User: A phenylalanine on a helix is the landmark of this site on a DUF3168 domain-containing protein from Albimonas. The starting design is an 86-residue minibinder.

Target: MSYEASAALQAAIFVTLSGSLELAALTGDRIWDTPPHEDGTGHEAGIYVLIGEERVSDWSAQGLRGSAHEVEISVLAEDAGFAAAKEAAGLIDALITGALPPLSSGRVASVDFVGARARREKDGGRRIDLRFRFRIEH

Starting binder: QARRRSRTSRLFDRIYEAYKNGDFERARREMRRLFRAGGFNSEFAEALIAYVDAAEERGQPDVDGFKRVLRRLFIRRRRRSRRRSQ

Folding the sequences together gives this model.
Amino acid sequence: MSYEASAALQAAIFVTLSGSLELAALTGDRIWDTPPHEDGTGHEAGIYVLIGEERVSDWSAQGLRGSAHEVEISVLAEDAGFAAAKEAAGLIDALITGALPPLSSGRVASVDFVGARARREKDGGRRIDLRFRFRIEH
Amino acid sequence: QARRRSRTSRLFDRIYEAYKNGDFERARREMRRLFRAGGFNSEFAEALIAYVDAAEERGQPDVDGFKRVLRRLFIRRRRRSRRRSQ
Repeated sequence: MSYEASAALQAAIFVTLSGSLELAALTGDRIWDTPPHEDGTGHEAGIYVLIGEERVSDWSAQGLRGSAHEVEISVLAEDAGFAAAKEAAGLIDALITGALPPLSSGRVASVDFVGARARREKDGGRRIDLRFRFRIEH
Repeated sequence: QARRRSRTSRLFDRIYEAYKNGDFERARREMRRLFRAGGFNSEFAEALIAYVDAAEERGQPDVDGFKRVLRRLFIRRRRRSRRRSQ
């Protein structure tokens, strides 16, 4: 079942992004995996990273059992320039498609960058959504 | 309470110092104590152990990277406190 692999993948992503000196220079400690913004936490100034929603589907080939995990990782910048957000997005891409630490559940067979979309929020903020596809063998 | 919070902070410092000095067995022991005391998610515990294992395999710890990982995990844990999220 892919749910344990999903939690292991999220932890590996968080640790990988957290360990980068170059990313920290842009985001500070603002790498979040908690979606609620009810208390205004998501509106703080500066650049921050949100490890977003995950879509999990069955992926099996030639008797191998596995799952495909699409994870969205977003860079949000309200008062910082769009250029810094693009720089952070490039670093995230390099980190995620590089070598993740071993998962506690499952094995990453491949990582693919699916795409990026830059957009302006209704409140004037800048947002870059990165989408990655992980294929995990059980 | 203040003693428990102070204990967690001291465990964090001991883990970091052990890792910095290359005492990987001690770092793992102190991490297990932290996990028990703090109720850390097992997936993050395994990710931290992977950091120690990788450093031991290379013989060259990334001290600054590990420090950043530990600090962010504590910040994340405090913000995601189950008392606040309930």

How do the two meet?

Expert: Every structure and outcome here is computed, and none is measured. The phenylalanine is the target's F14, on a helix with A7, A8, A11, V15, S18 and G19. A nearby loop carries D29, W32 and D33. The binder approaches with helices 3 and 4. Each candidate makes one replacement in the parent, the best design so far.

User: What does R72W do to the binder?

Expert: It comes out behind in the prediction. R72 lies against the target's F14, S18 and D29, hydrogen-bonds to the backbone of S18 and G28, and forms a salt bridge with D29. Tryptophan lacks the charge and flexible reach, which may be why no reliable pose emerges.

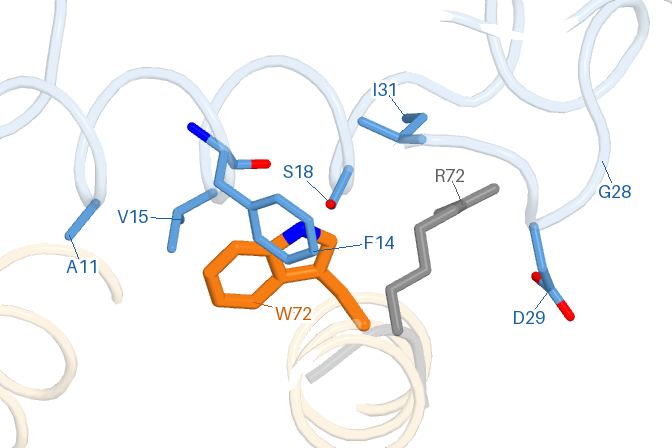
R72W overlaid on the parent's pose near target F14, S18 and D29, with the old side chain gray, the new one orange and target residues blue. Only one of the repeated predictions is pictured each time, with dashes for its possible hydrogen bonds; a bond that most other predictions lack is treated as absent in the text.

User: And L73M, next door?

Expert: That candidate is a poorer predicted binder, with an uncertain placement. L73 rests against the target's F14. Methionine is also hydrophobic, so the ring may prefer leucine's branched shape to a floppier chain.

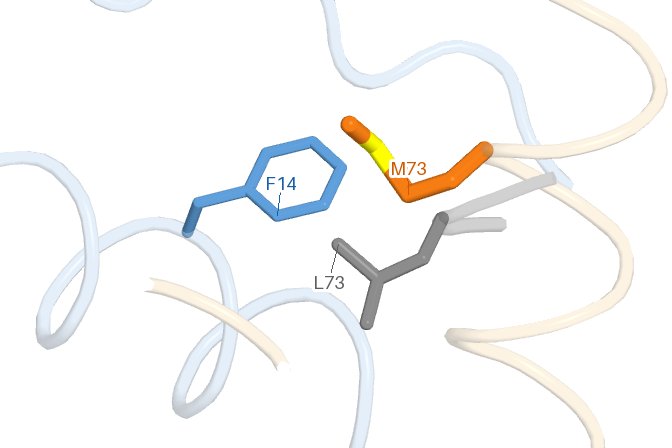
L73M beside target F14.

User: How does R68Q fare?

Expert: It scores below the parent. R68, also on helix 4, hydrogen-bonds to the backbone of the target's G19 and touches L21. Glutamine can donate hydrogen bonds too, but it is shorter and uncharged, and the complex cannot be modelled with confidence.

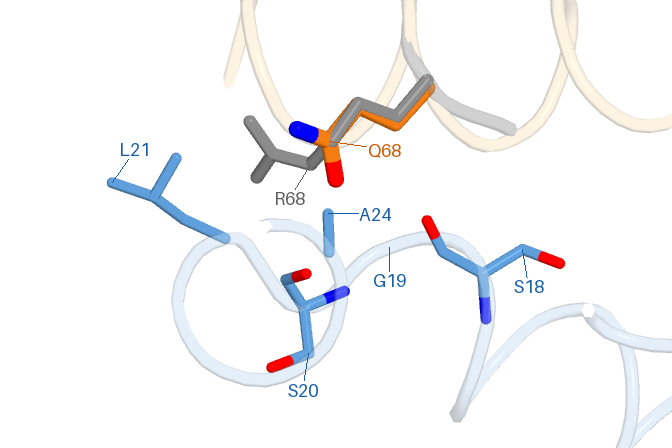
R68Q overlaid on the parent's pose near target G19 and L21.

User: What about R68M?

Expert: The replacement is predicted to be deleterious, and the pose is again unresolved. Methionine could in principle cover the target's L21, but cannot supply arginine's hydrogen bond to G19. Hydrophobic contact alone seems insufficient.

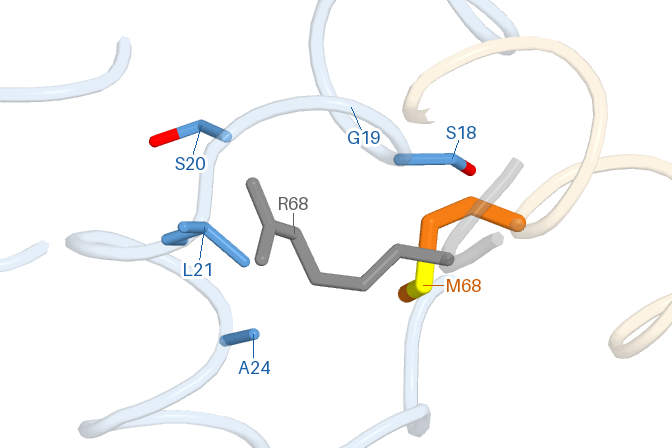
R68M with target S18, G19 and L21.

User: What happens with E46L on helix 3?

Expert: It falls behind in the prediction. E46 touches the target's S104, while the leucine version has no dependable pose. A polar side chain may suit that loop serine better, though so modest a contact explains little.

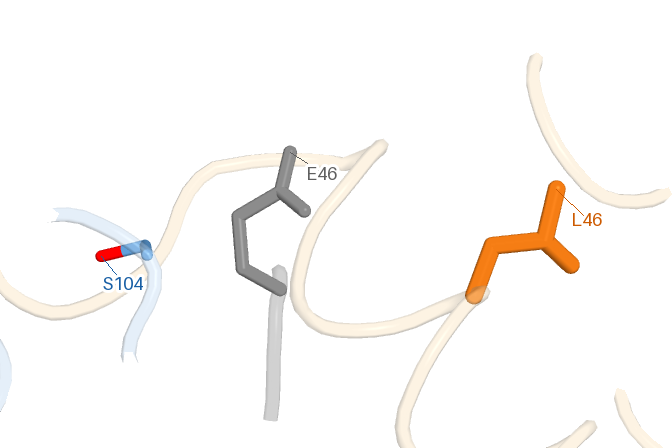
E46L overlaid on the parent's pose beside target S104.

User: And R79H, on helix 4?

Expert: This is a better predicted binder and becomes the parent. Both side chains contact the target's W32, where histidine offers a compact ring against the indole. The binder's R72 also shifts, trading its D29 salt bridge and G28 hydrogen bond for hydrogen bonds to the backbone of D29 and I31. Either change might account for the gain.

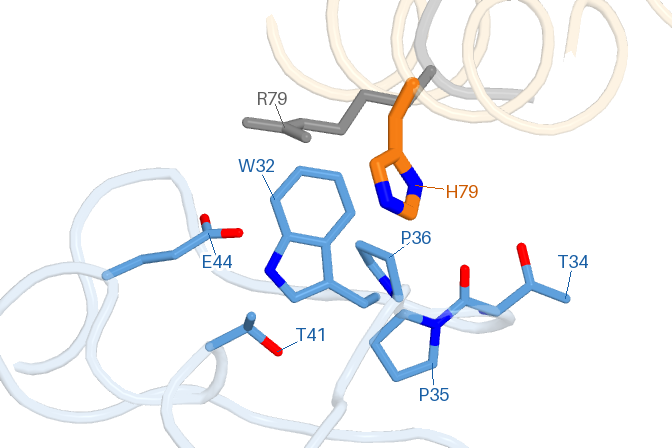
R79H with target W32, T34, P35 and P36.

User: What does V69I do?

Expert: It comes out far ahead in the prediction and is carried forward with H79. Valine touches the target's V15 and S18, and isoleucine extends that to G19. The binder's Y51 now reaches G19 too, and its A50 meets the target's P101. Glycine leaves room on a helix surface, and the extra carbon plausibly fills it so that the helices sit more snugly.

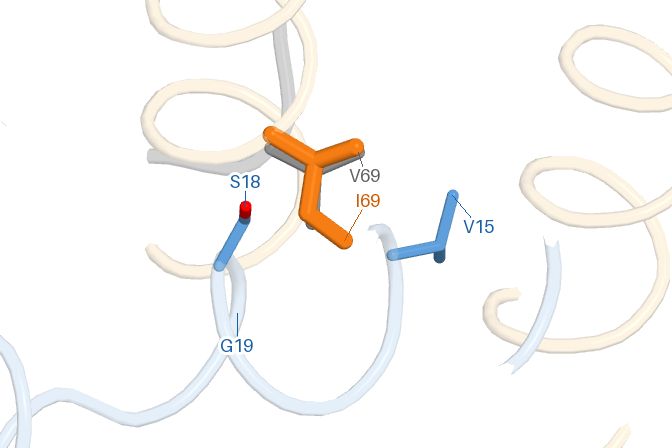
V69I against target V15, S18 and G19.

User: How about R68S in this parent?

Expert: It scores far below, with no trustworthy binding arrangement. Serine is probably too short to reproduce arginine's hydrogen bond to the target's G19 or its contact with L21.

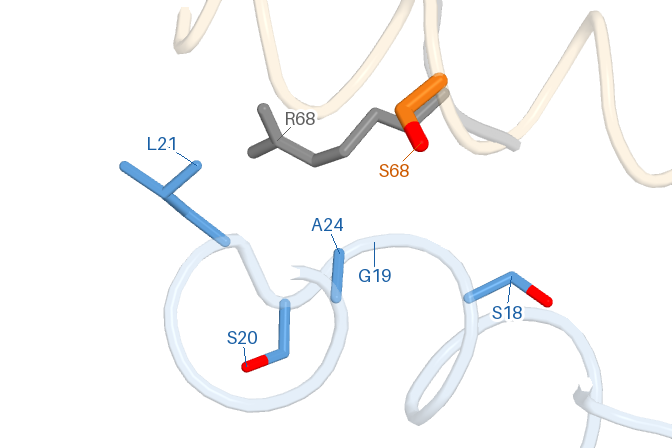
R68S overlaid on the parent's pose near target G19 and L21.

User: What is the verdict on Y51E?

Expert: A much poorer predicted binder, whose position on the target is uncertain. Y51, on helix 3, covers the target's V15 and G19. Glutamate would take away the ring and put a charge against a largely nonpolar patch, a likely mismatch.

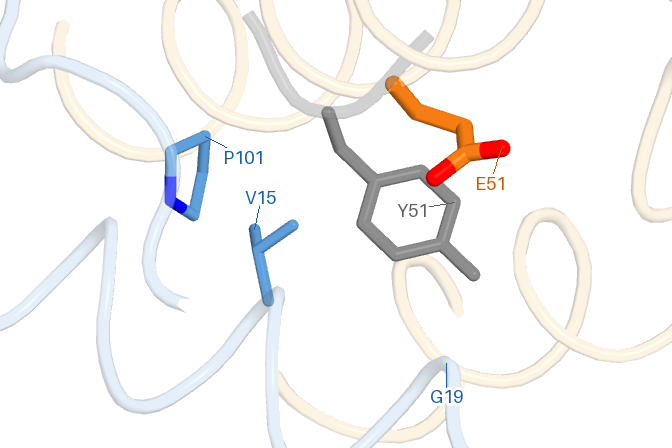
Y51E overlaid on the parent's pose near target V15, G19 and P101.

User: And A47G, one turn back?

Expert: It is predicted to be strongly deleterious. The methyl of A47 nestles against the target's A11 and V15, and the glycine version finds no convincing pose. Glycine removes that contact and tends to loosen helices, and either effect could contribute.

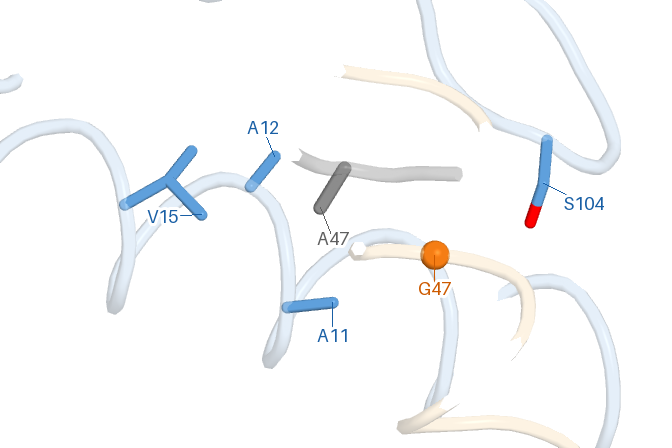
A47G with target A11, A12 and V15.

User: Does E43V change anything?

Expert: It is predicted to be neutral, so the parent keeps E43. Glutamate and valine both touch the target's A7 and A8, which suggests that this contact does not depend on charge.

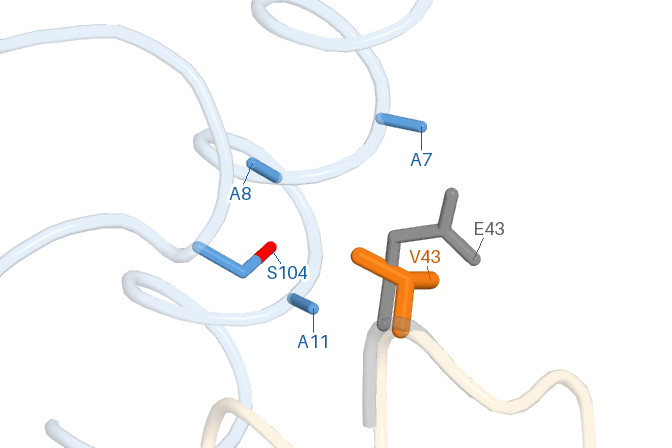
E43V beside target A7 and A8.

User: What about Y51W?

Expert: The replacement is predicted to be beneficial, and it joins I69 and H79 in the parent. Tryptophan meets the same target residues as tyrosine, V15 and G19. Its broader ring may cover that shallow patch more fully, consistent with glutamate's poor showing there.

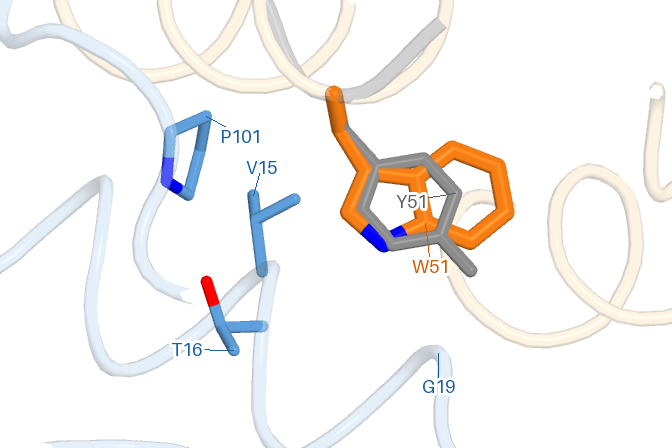
Y51W with target V15, T16, G19 and P101.

User: How does R68M do alongside those replacements?

Expert: It comes out far behind in the prediction, again without a settled pose. The changes elsewhere apparently do not make up for losing arginine's hydrogen bond to the target's G19. Since glutamine and serine also fare worse, the position seems to need length and a donor group together.

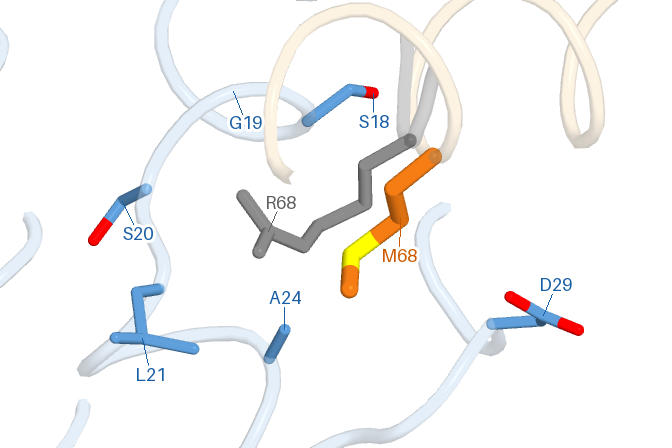
R68M overlaid on the parent's pose near target G19, L21 and A24.

User: And G65Q, on the same helix?

Expert: This candidate scores far below the parent. G65 only grazes the target's G19, whereas glutamine touches G19 and L21 and hydrogen-bonds to the G19 backbone. Meanwhile the binder's R68 loses its own bond to that backbone. Glutamine appears to displace the arginine, so a new contact can cost more than it brings.

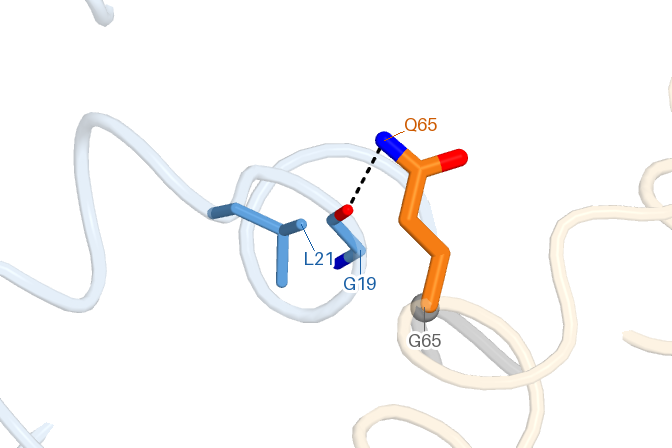
G65Q beside target G19 and L21.

User: What does R72S do?

Expert: It makes a far poorer predicted binder. Serine still touches the target's F14 and hydrogen-bonds to the D29 backbone, but gives up arginine's contact with S18 and its hold on I31. The binder's A50 also parts from the target's P101. Taken with the tryptophan result, this suggests a need for a long, flexible donor that spans helix and loop.

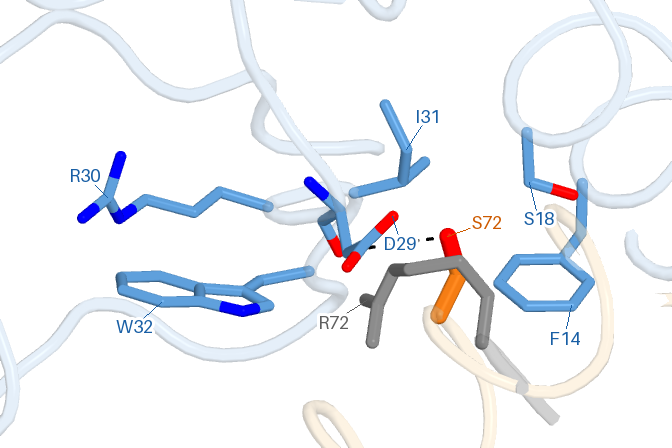
R72S with target F14, S18, D29 and I31.

User: How does R71I compare?

Expert: It lands far behind in the prediction, and its docking is uncertain. In the parent, R71 lies against the target's D29 and forms a salt bridge with it. Isoleucine cannot pair with a carboxylate, which probably explains the drop.

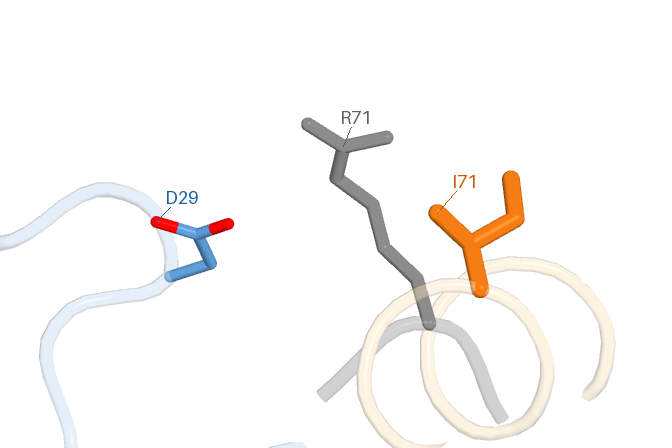
R71I beside target D29.

User: And R76L?

Expert: That is predicted to be highly deleterious. R76 touches the target's F14 and D33, making a salt bridge with the aspartate. Leucine keeps only the F14 contact, so the charge pair looks like the important loss.

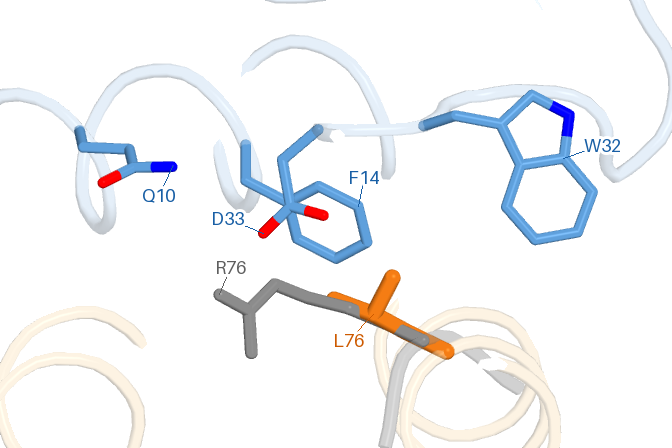
R76L with target F14, W32 and D33.

User: What about R84A?

Expert: It scores about level with the parent, which stays as it is. Neither side chain has a lasting contact with the target. The binder's R80 does lose its salt bridge to the target's D33, hinting that this pair matters less than the one made by R76.

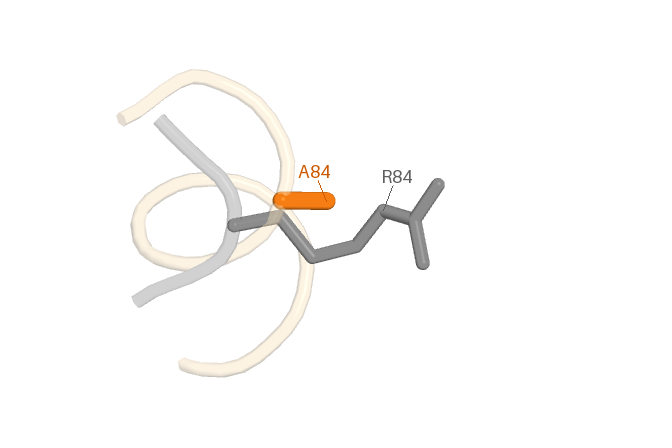
R84A, with no target residue near enough to be drawn.

User: Which design is best overall?

Expert: The one carrying Y51W, V69I and R79H. It is a far better predicted binder than the start, and its interface is modelled with confidence.

Final binder: QARRRSRTSRLFDRIYEAYKNGDFERARREMRRLFRAGGFNSEFAEALIAWVDAAEERGQPDVDGFKRILRRLFIRRRHRSRRRSQ

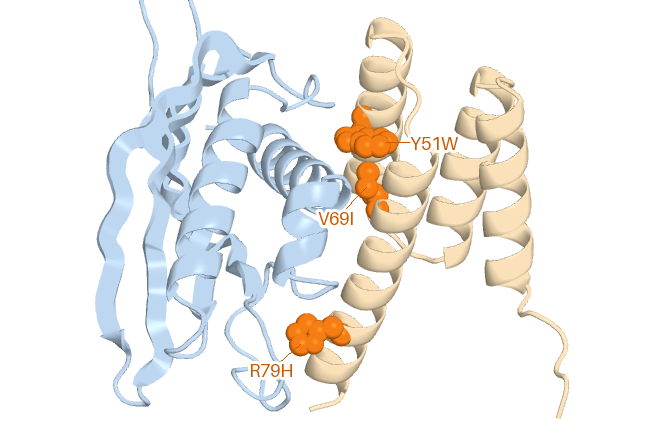
The final complex, with the target pale blue, the binder pale orange and side chains that differ from the start as orange spheres.

User: So what does this target want from a binder?

Expert: The predictions favor close nonpolar coverage of the target's helix from A11 to G19. On the binder, that means alanine at 47, a broad aromatic such as tryptophan at 51, isoleucine at 69 and leucine at 73. F44 also meets the target's A11 and F14, but is untested.

Around that core, they favor binder arginines with distinct jobs: R68 and R72 bond to the target's backbone, while R71 and R76 pair with its D29 and D33. They also prefer histidine at binder position 79, against the target's W32, and glutamate over leucine at 46. Binder positions 43 and 84 tolerate the replacements tried.

The predictions argue against swapping those four arginines for uncharged residues, putting an acid at 51 or trimming 47 to glycine. They also favor leaving glycine at 65, where a longer side chain can compete with R68 for the target's G19.